The target is a DUF3795 domain-containing protein.

Target sequence: MNVTIALKAKIMSIKEIGCCGAYCKTCKPFNTGTCKGCKLGYDTGERDLSKARCKIKVCCIGRGYDSCADCSEIEICSVINEFYDKNGYKYGKYRQAIEFIRENGYEEFLKIADNWTNAYGKYK

Starting binder sequence: GAEEGEALINELVGRYEDKMPEEIREEVDNLEIILESAYYEQEERLIAEILSVIFDFLRKNPELLQ

In silico complex, binder last:
Amino acid sequence: MNVTIALKAKIMSIKEIGCCGAYCKTCKPFNTGTCKGCKLGYDTGERDLSKARCKIKVCCIGRGYDSCADCSEIEICSVINEFYDKNGYKYGKYRQAIEFIRENGYEEFLKIADNWTNAYGKYK
Amino acid sequence: GAEEGEALINELVGRYEDKMPEEIREEVDNLEIILESAYYEQEERLIAEILSVIFDFLRKNPELLQ
């Protein structure tokens, strides 16, 4: 595989990681077209960030981060932590994804998450 | 409104998620993802349709309610 081709594929996969830790590439609503994804379309102007209601993506994209894993203030951030404290199974899984990325990096996360069948999954 | 509908769904999910089989949890999570996407994109007509689908799902699965 050409190194340039492999690098482009990695960059594209990182864009499919939601700011909060949801993995859009394997997310069923995203793949069926009922969700436009977290970050896709903002860099091309197809979507307007000034109209987004998600405070997490507005902050994350506005700072140039690939996800909240890149933010040094994540442990004291009320916005992301109130989001993770919502009722529901997926919010804890999103927190786990960001914690994994912080500890292991994006490449190791993608190796695991590319095998998932939902916006979250198991770590082995 | 849309915010009230989302909050009600989140409260109901919190009551019942421990009793849900894994397949049901994933389906509820996916419906919530669709609802949240419509809310974040300000698609008010779609929000009403999604809320209807979620409440119908809960009505058809009464064991989740006790």

All structures and outcomes here are computed predictions, not measurements.

Q: The starting binder is the first template, the design to beat. Its Glu6 (helix 1) and Glu44 (helix 3) form salt bridges with target Lys86 and Arg53, respectively. What do the replacements E6R and E44D do to predicted binding?

A: They leave it about unchanged, and the template stays. Arg6 puts a positive charge near target Lys86, and Asp44 finds no steady partner. Neither original bridge seems essential.

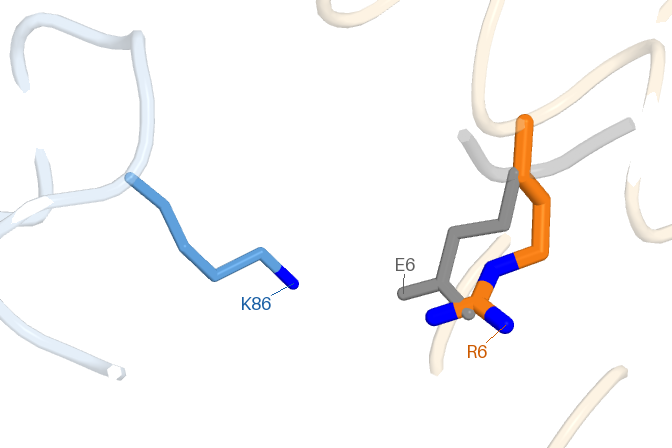
E6R near target Lys86, with the old side chain gray, the new one orange and target residues blue. Here and below, any dashes link polar atoms that lie close in one sampled model; only those that persist from model to model count as bonds in the text.

Q: Binder Glu11 (helix 1) grazes target Asn87, while Tyr40 (helix 3) lies against target Arg53 and Cys54 and shares a backbone hydrogen bond with Arg53. How is predicted binding affected by E11Y and Y40L?

A: Hardly at all, so neither is kept. Tyr11 makes no lasting contact, and Leu40 retains only the packing against target Arg53. An aromatic ring at 40 appears optional.

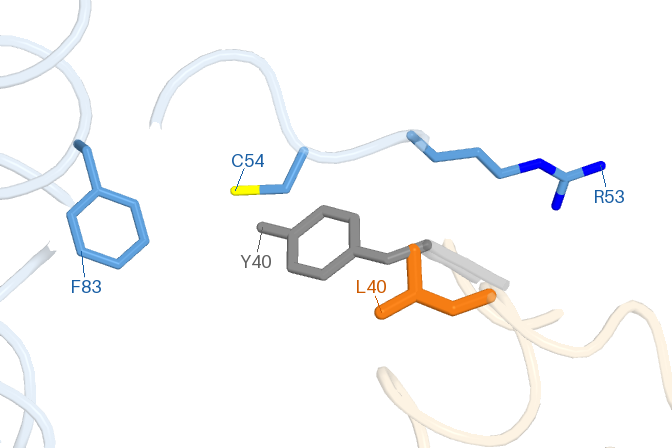
Y40L with target Arg53, Cys54 and Phe83.

Q: Binder Ile33 (helix 2) nestles against target Cys27, Pro29 and Lys90, and Glu41 (helix 3) pairs with target Arg47 and Lys57. For I33L with E41Y, which way does predicted binding move?

A: Downward, and the template stands. The variant cannot be placed reliably on the target, so contacts offer no explanation. Either the altered shape at 33 or the lost charge at 41 could be responsible.

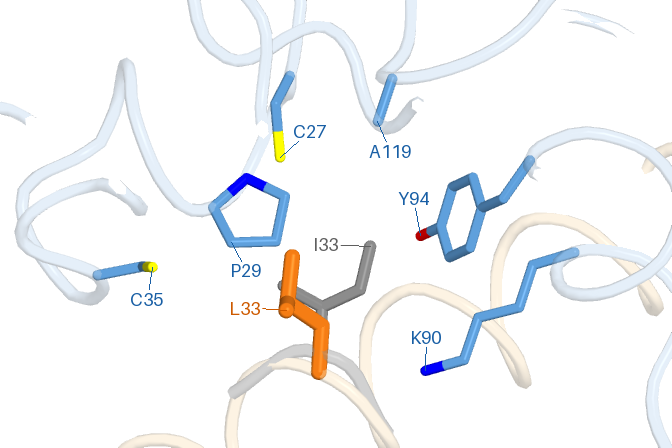
I33L among target residues including Cys27, Pro29 and Lys90.

Q: Binder Asn30 (helix 2) rests on target Pro29, as does Ile33. Is the target predicted to be bound less tightly after N30V and I33L?

A: Yes, less tightly, and both are dropped. Again the binding position is uncertain. Suspicion falls on the shared I33L, since leucine branches farther from the backbone than isoleucine and may fit poorly, but it is never tested alone.

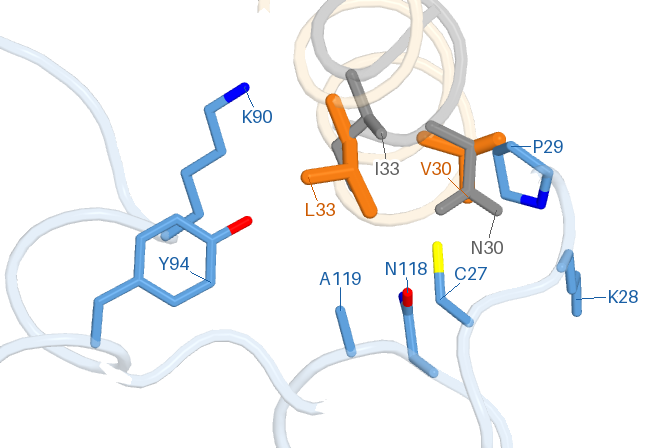
I33L and N30V near target Cys27, Lys28, Pro29 and Lys90.

Q: Binder Arg25 (helix 2) brushes target Tyr89 and Tyr120, and Tyr40 lies against target Arg53 and Cys54. Do R25M and Y40F make the modelled association less stable?

A: No, stability is about the same, and the template is unchanged. Met25 leans on target Tyr89, while Phe40 keeps both packing partners but loses the backbone hydrogen bond. The tyrosine hydroxyl seems dispensable.

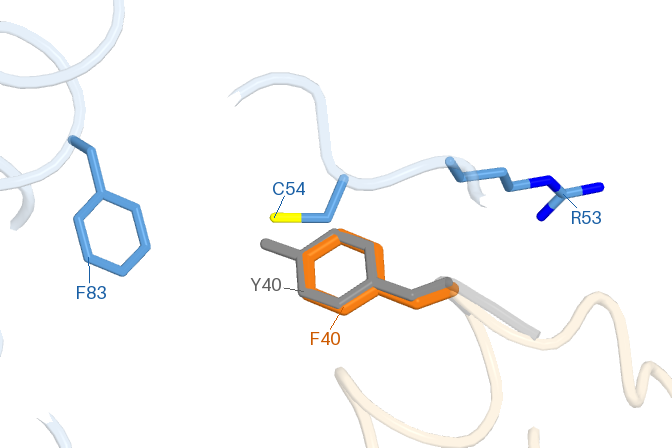
Y40F with target Arg53, Cys54 and Phe83.

Q: Binder Glu6 pairs with target Lys86, while Glu36 (helix 2) pairs with target Lys90 and hydrogen-bonds to target Tyr91. Is the E6A, E36D variant predicted to bind more strongly?

A: Yes, far more strongly, and it becomes the template. The binder shifts, and Ala6 only skims target Arg53. Asp36 now forms salt bridges with target Arg53 and Lys86, meets Phe83 and keeps the Tyr91 bond. Binder Asp29 gains a bridge to target Lys90, and Glu26 one to Lys28. The new position probably matches the binder's acids better to this basic surface, though neither replacement can be credited alone.

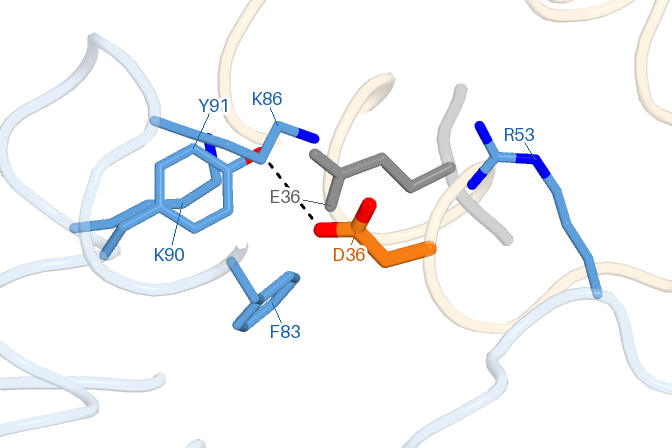
E36D with target Arg53, Phe83, Lys86, Lys90 and Tyr91.

Q: Binder Ala6 lightly touches target Arg53, and Glu26 (helix 2) pairs with target Lys28. What do A6P and E26Y do to predicted binding?

A: They impair it greatly and are discarded. Pro6 has no steady contact, and Tyr26 settles against target Asn118 and Tyr120. The binder moves, breaking the bridges from its Asp29 to target Lys90 and its Asp36 to target Arg53. Proline may distort helix 1, or the tyrosine may draw the binder out of place.

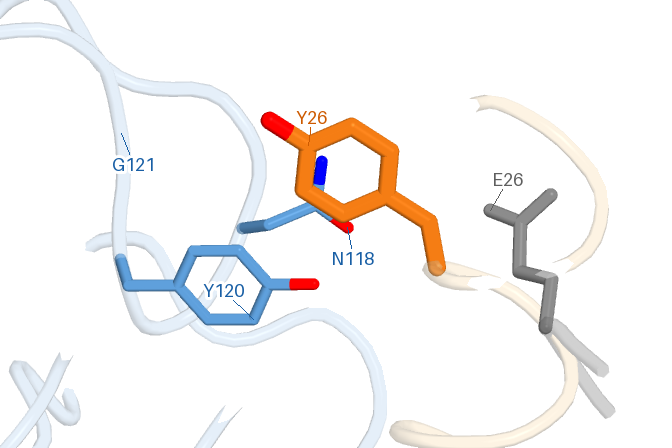
E26Y near target Asn118, Tyr120 and Gly121, with the old binder overlaid on the new pose.

Q: Binder Glu32 (helix 2) forms a salt bridge with target Lys90. Tyr39, in the following loop, contacts target Lys51 and hydrogen-bonds to the backbone of target Asp48. How is predicted binding affected by E32M and Y39L?

A: Very negatively, so the template stays. The binder shifts, leaving Met32 only faintly in touch with target Lys90 and Tyr91, and Leu39 with Arg53. Both replacements put nonpolar side chains where a lysine was the partner, and losing the acid at 32 is a plausible cost.

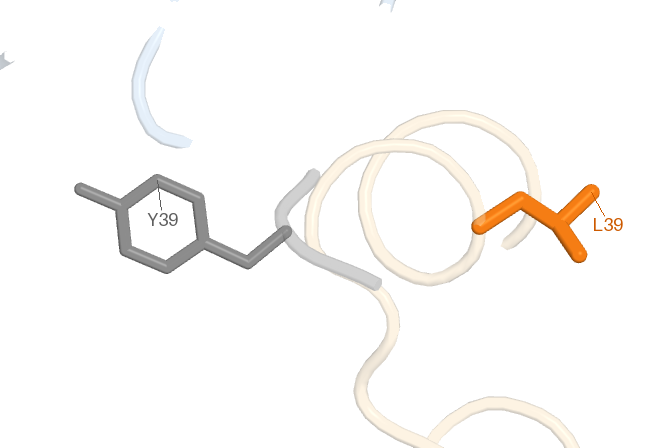
Y39L, with the old binder overlaid on the new pose and no target residue close enough to draw.

Q: Binder Asn30 rests on target Pro29, and Tyr39 contacts target Lys51 and Asp48. For N30F with Y39D, which way does predicted binding move?

A: Upward, and this variant becomes the template. Phe30 covers target Lys28 as well as Pro29, while Asp39 stays against Lys51 without a salt bridge. Binder Leu35 gains a backbone hydrogen bond to target Arg53, and Glu26 loses its bridge. The ring plausibly buries more nonpolar surface and the acid may suit its basic surroundings, but their shares are unknown.

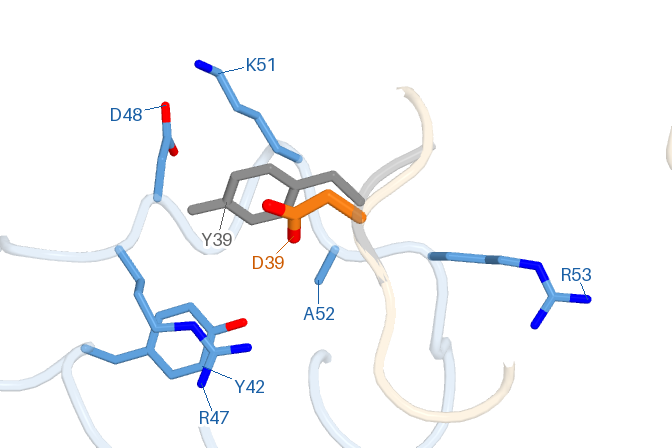
Y39D with target residues including Asp48, Lys51 and Arg53.

Q: Binder Ile33 sits against target Pro29 and Lys90, and Ile34 (helix 2) against Pro29. Is the target predicted to be bound less tightly after I33D and I34L?

A: Yes, far less tightly, and neither is kept. Yet Asp33 bridges to target Lys90 and hydrogen-bonds to Tyr94, while Leu34 adds contact with target Thr34 and Cys35. Binder Asp29, however, loses its hold on target Tyr120. Burying a charge in place of isoleucine may cost more than the new bonds repay.

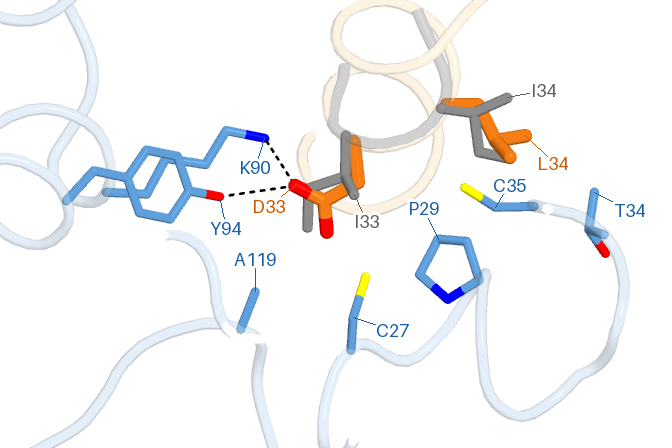
I33D and I34L among target residues including Pro29, Thr34, Lys90 and Tyr94.

Q: Binder Glu17 (helix 1) grazes target Gly88 and Tyr89, while Leu35 (helix 2) lies against target Arg53 and bonds to it through the backbone. Do E17L and L35V make the modelled association less stable?

A: No, stability is similar, and the template remains. Leu17 meets target Tyr89, and Val35 keeps the backbone bond but loses the packing. These changes may be minor, or may cancel.

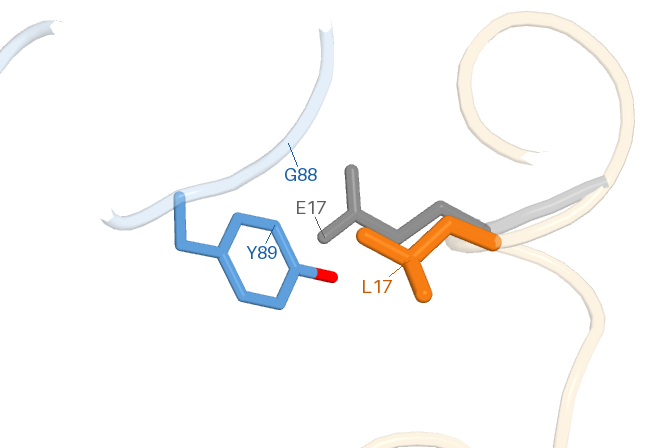
E17L beside target Gly88 and Tyr89.

Q: Binder Ala6 skims target Arg53, and Asp39 rests against target Lys51. Is the A6I, D39N variant predicted to bind more strongly?

A: No, it appears comparable and is not adopted. Ile6 stays at the fringe, and Asn39 keeps the contact with target Lys51, suggesting that position 39 needs no charge. Binder Asp36 loses its bridge to target Lys86 without evident cost.

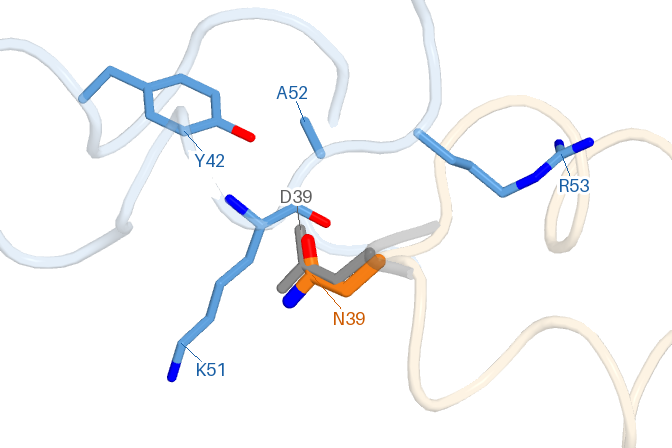
D39N with target Tyr42, Lys51, Ala52 and Arg53.

Q: Binder Asp29 (helix 2) pairs with target Lys90 and hydrogen-bonds to Tyr120. Binder Asp36 pairs with target Lys86, hydrogen-bonds to Tyr91 and touches Phe83. What do D29W and D36S do to predicted binding?

A: They impair it severely, and the template holds. Trp29 only brushes target Tyr89, Lys90 and Tyr120, and Ser36 only brushes Arg53, Cys54 and Lys57. The likely cause is the combined loss of acids that each served a lysine and a tyrosine.

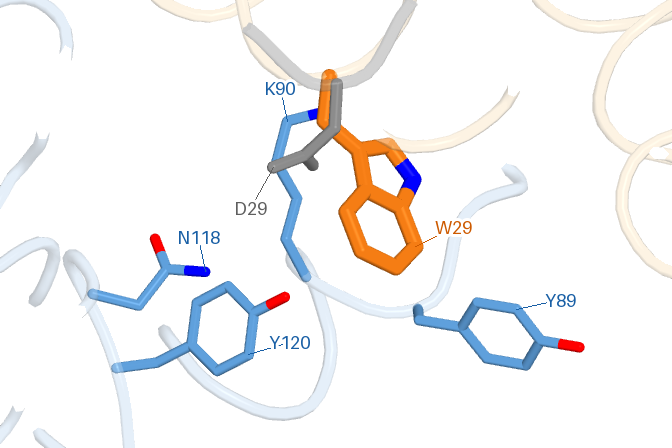
D29W with target Tyr89, Lys90, Asn118 and Tyr120.

Q: Binder Gly14 (helix 1) just reaches target Asn87, and Leu35 lies against target Arg53. How is predicted binding affected by G14K and L35N?

A: Negatively, so both are dropped. Lys14 contacts target Asn87. Asn35 keeps its backbone bond to target Arg53 but not the packing, and binder Ala38 loses its own backbone bond there. Valine also lost that packing without evident harm, so asparagine's polarity or weaker helix preference, or the added positive charge at 14, are likelier causes.

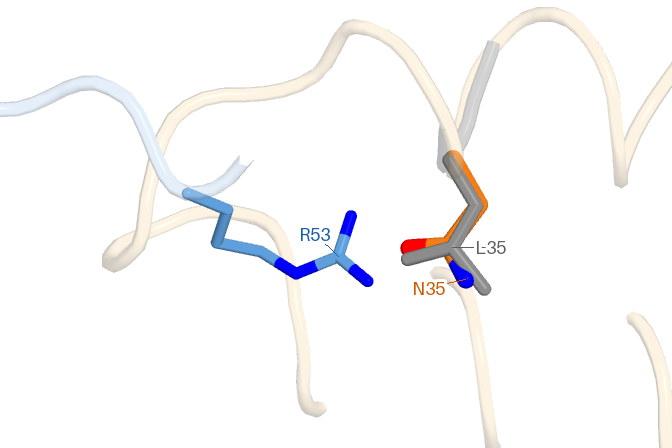
L35N beside target Arg53.

Q: Binder Phe30 covers target Lys28 and Pro29, and Asp36 engages target Phe83, Lys86 and Tyr91. For F30Y with D36E, which way does predicted binding move?

A: Neither way appreciably, and the template stays. Tyr30 keeps the packing and adds hydrogen bonds to target Thr32 and Thr34, while Glu36 reproduces the aspartate's contacts. Either ring and either acid seem to serve, so the earlier gain with E36D cannot simply be put down to a shorter side chain.

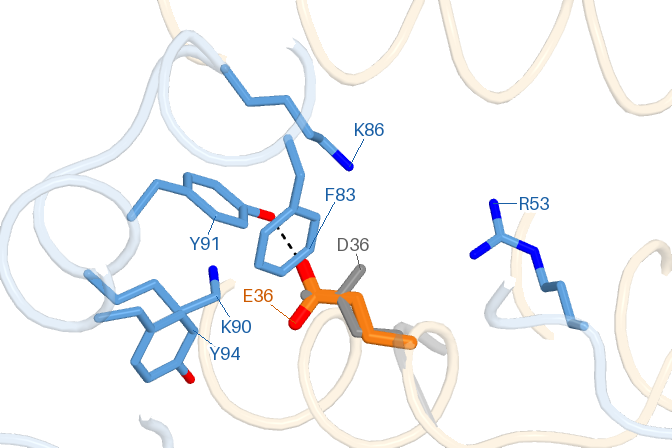
D36E with target residues including Phe83, Lys86 and Tyr91.

Q: Binder Val13 (helix 1) rests on target Asn87, and Asp39 on target Lys51. Is the target predicted to be bound less tightly after V13N and D39W?

A: Yes, much less tightly, and neither is kept. Asn13 hydrogen-bonds to the backbone of target Asn87 and touches Gly88, while Trp39 moves to target Arg53. The binder shifts, separating its Leu35 from Arg53 and breaking its Asp29 bridge to target Lys90. The new contacts may come at the expense of a better overall fit.

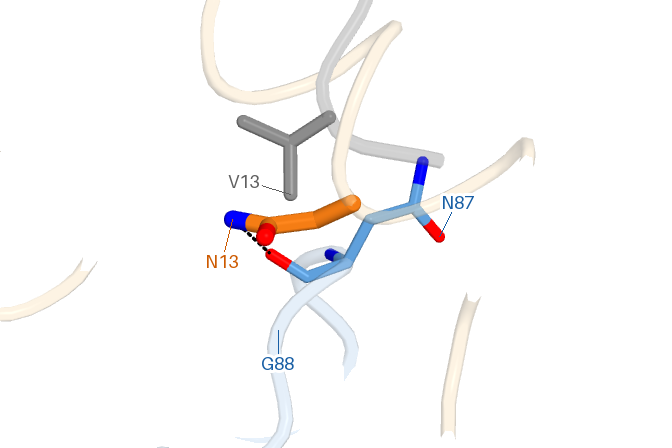
V13N beside target Asn87 and Gly88.

The best design overall carries E6A, E36D, N30F and Y39D. It is predicted to bind far better than the start, with a confidently modelled interface.

Final binder sequence: GAEEGAALINELVGRYEDKMPEEIREEVDFLEIILDSADYEQEERLIAEILSVIFDFLRKNPELLQ

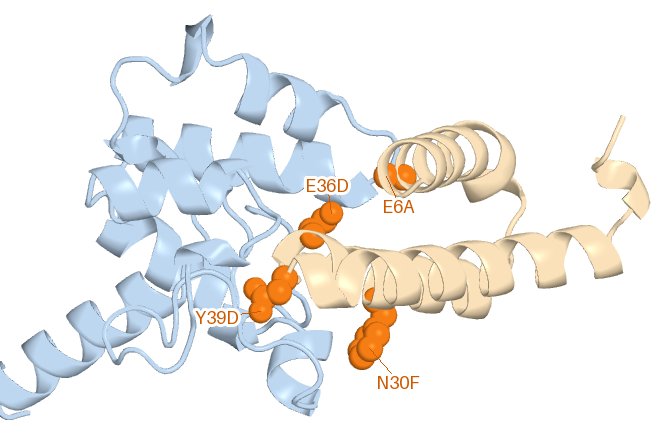
The final complex, with the target pale blue, the binder pale orange and the changed side chains as orange spheres.

The predictions favor a binder whose helix 2 combines acids with a nonpolar patch. Binder positions 29 and 32 suit acids facing target Lys90, and 36 suits aspartate or glutamate near target Lys86 and Tyr91. Around target Pro29, they favor an aromatic ring at binder position 30 and isoleucines at 33 and 34.

Target Arg53 is held by binder Leu35, the Ala38 backbone, Tyr40 and Glu43. A nonpolar side chain is favored at 35, and a small polar one at 39 beside target Lys51. On helix 1, binder Asn10 and Val13 hold target Asn87, while position 6 accepts alanine or isoleucine.

Because replacements come in pairs, individual blame is uncertain, but the predictions argue against removing the acids at 29, 32 and 36, replacing Ile33, putting proline in helix 1, or placing leucine or tryptophan at 39. They favor preserving the overall fit over adding contacts that displace it.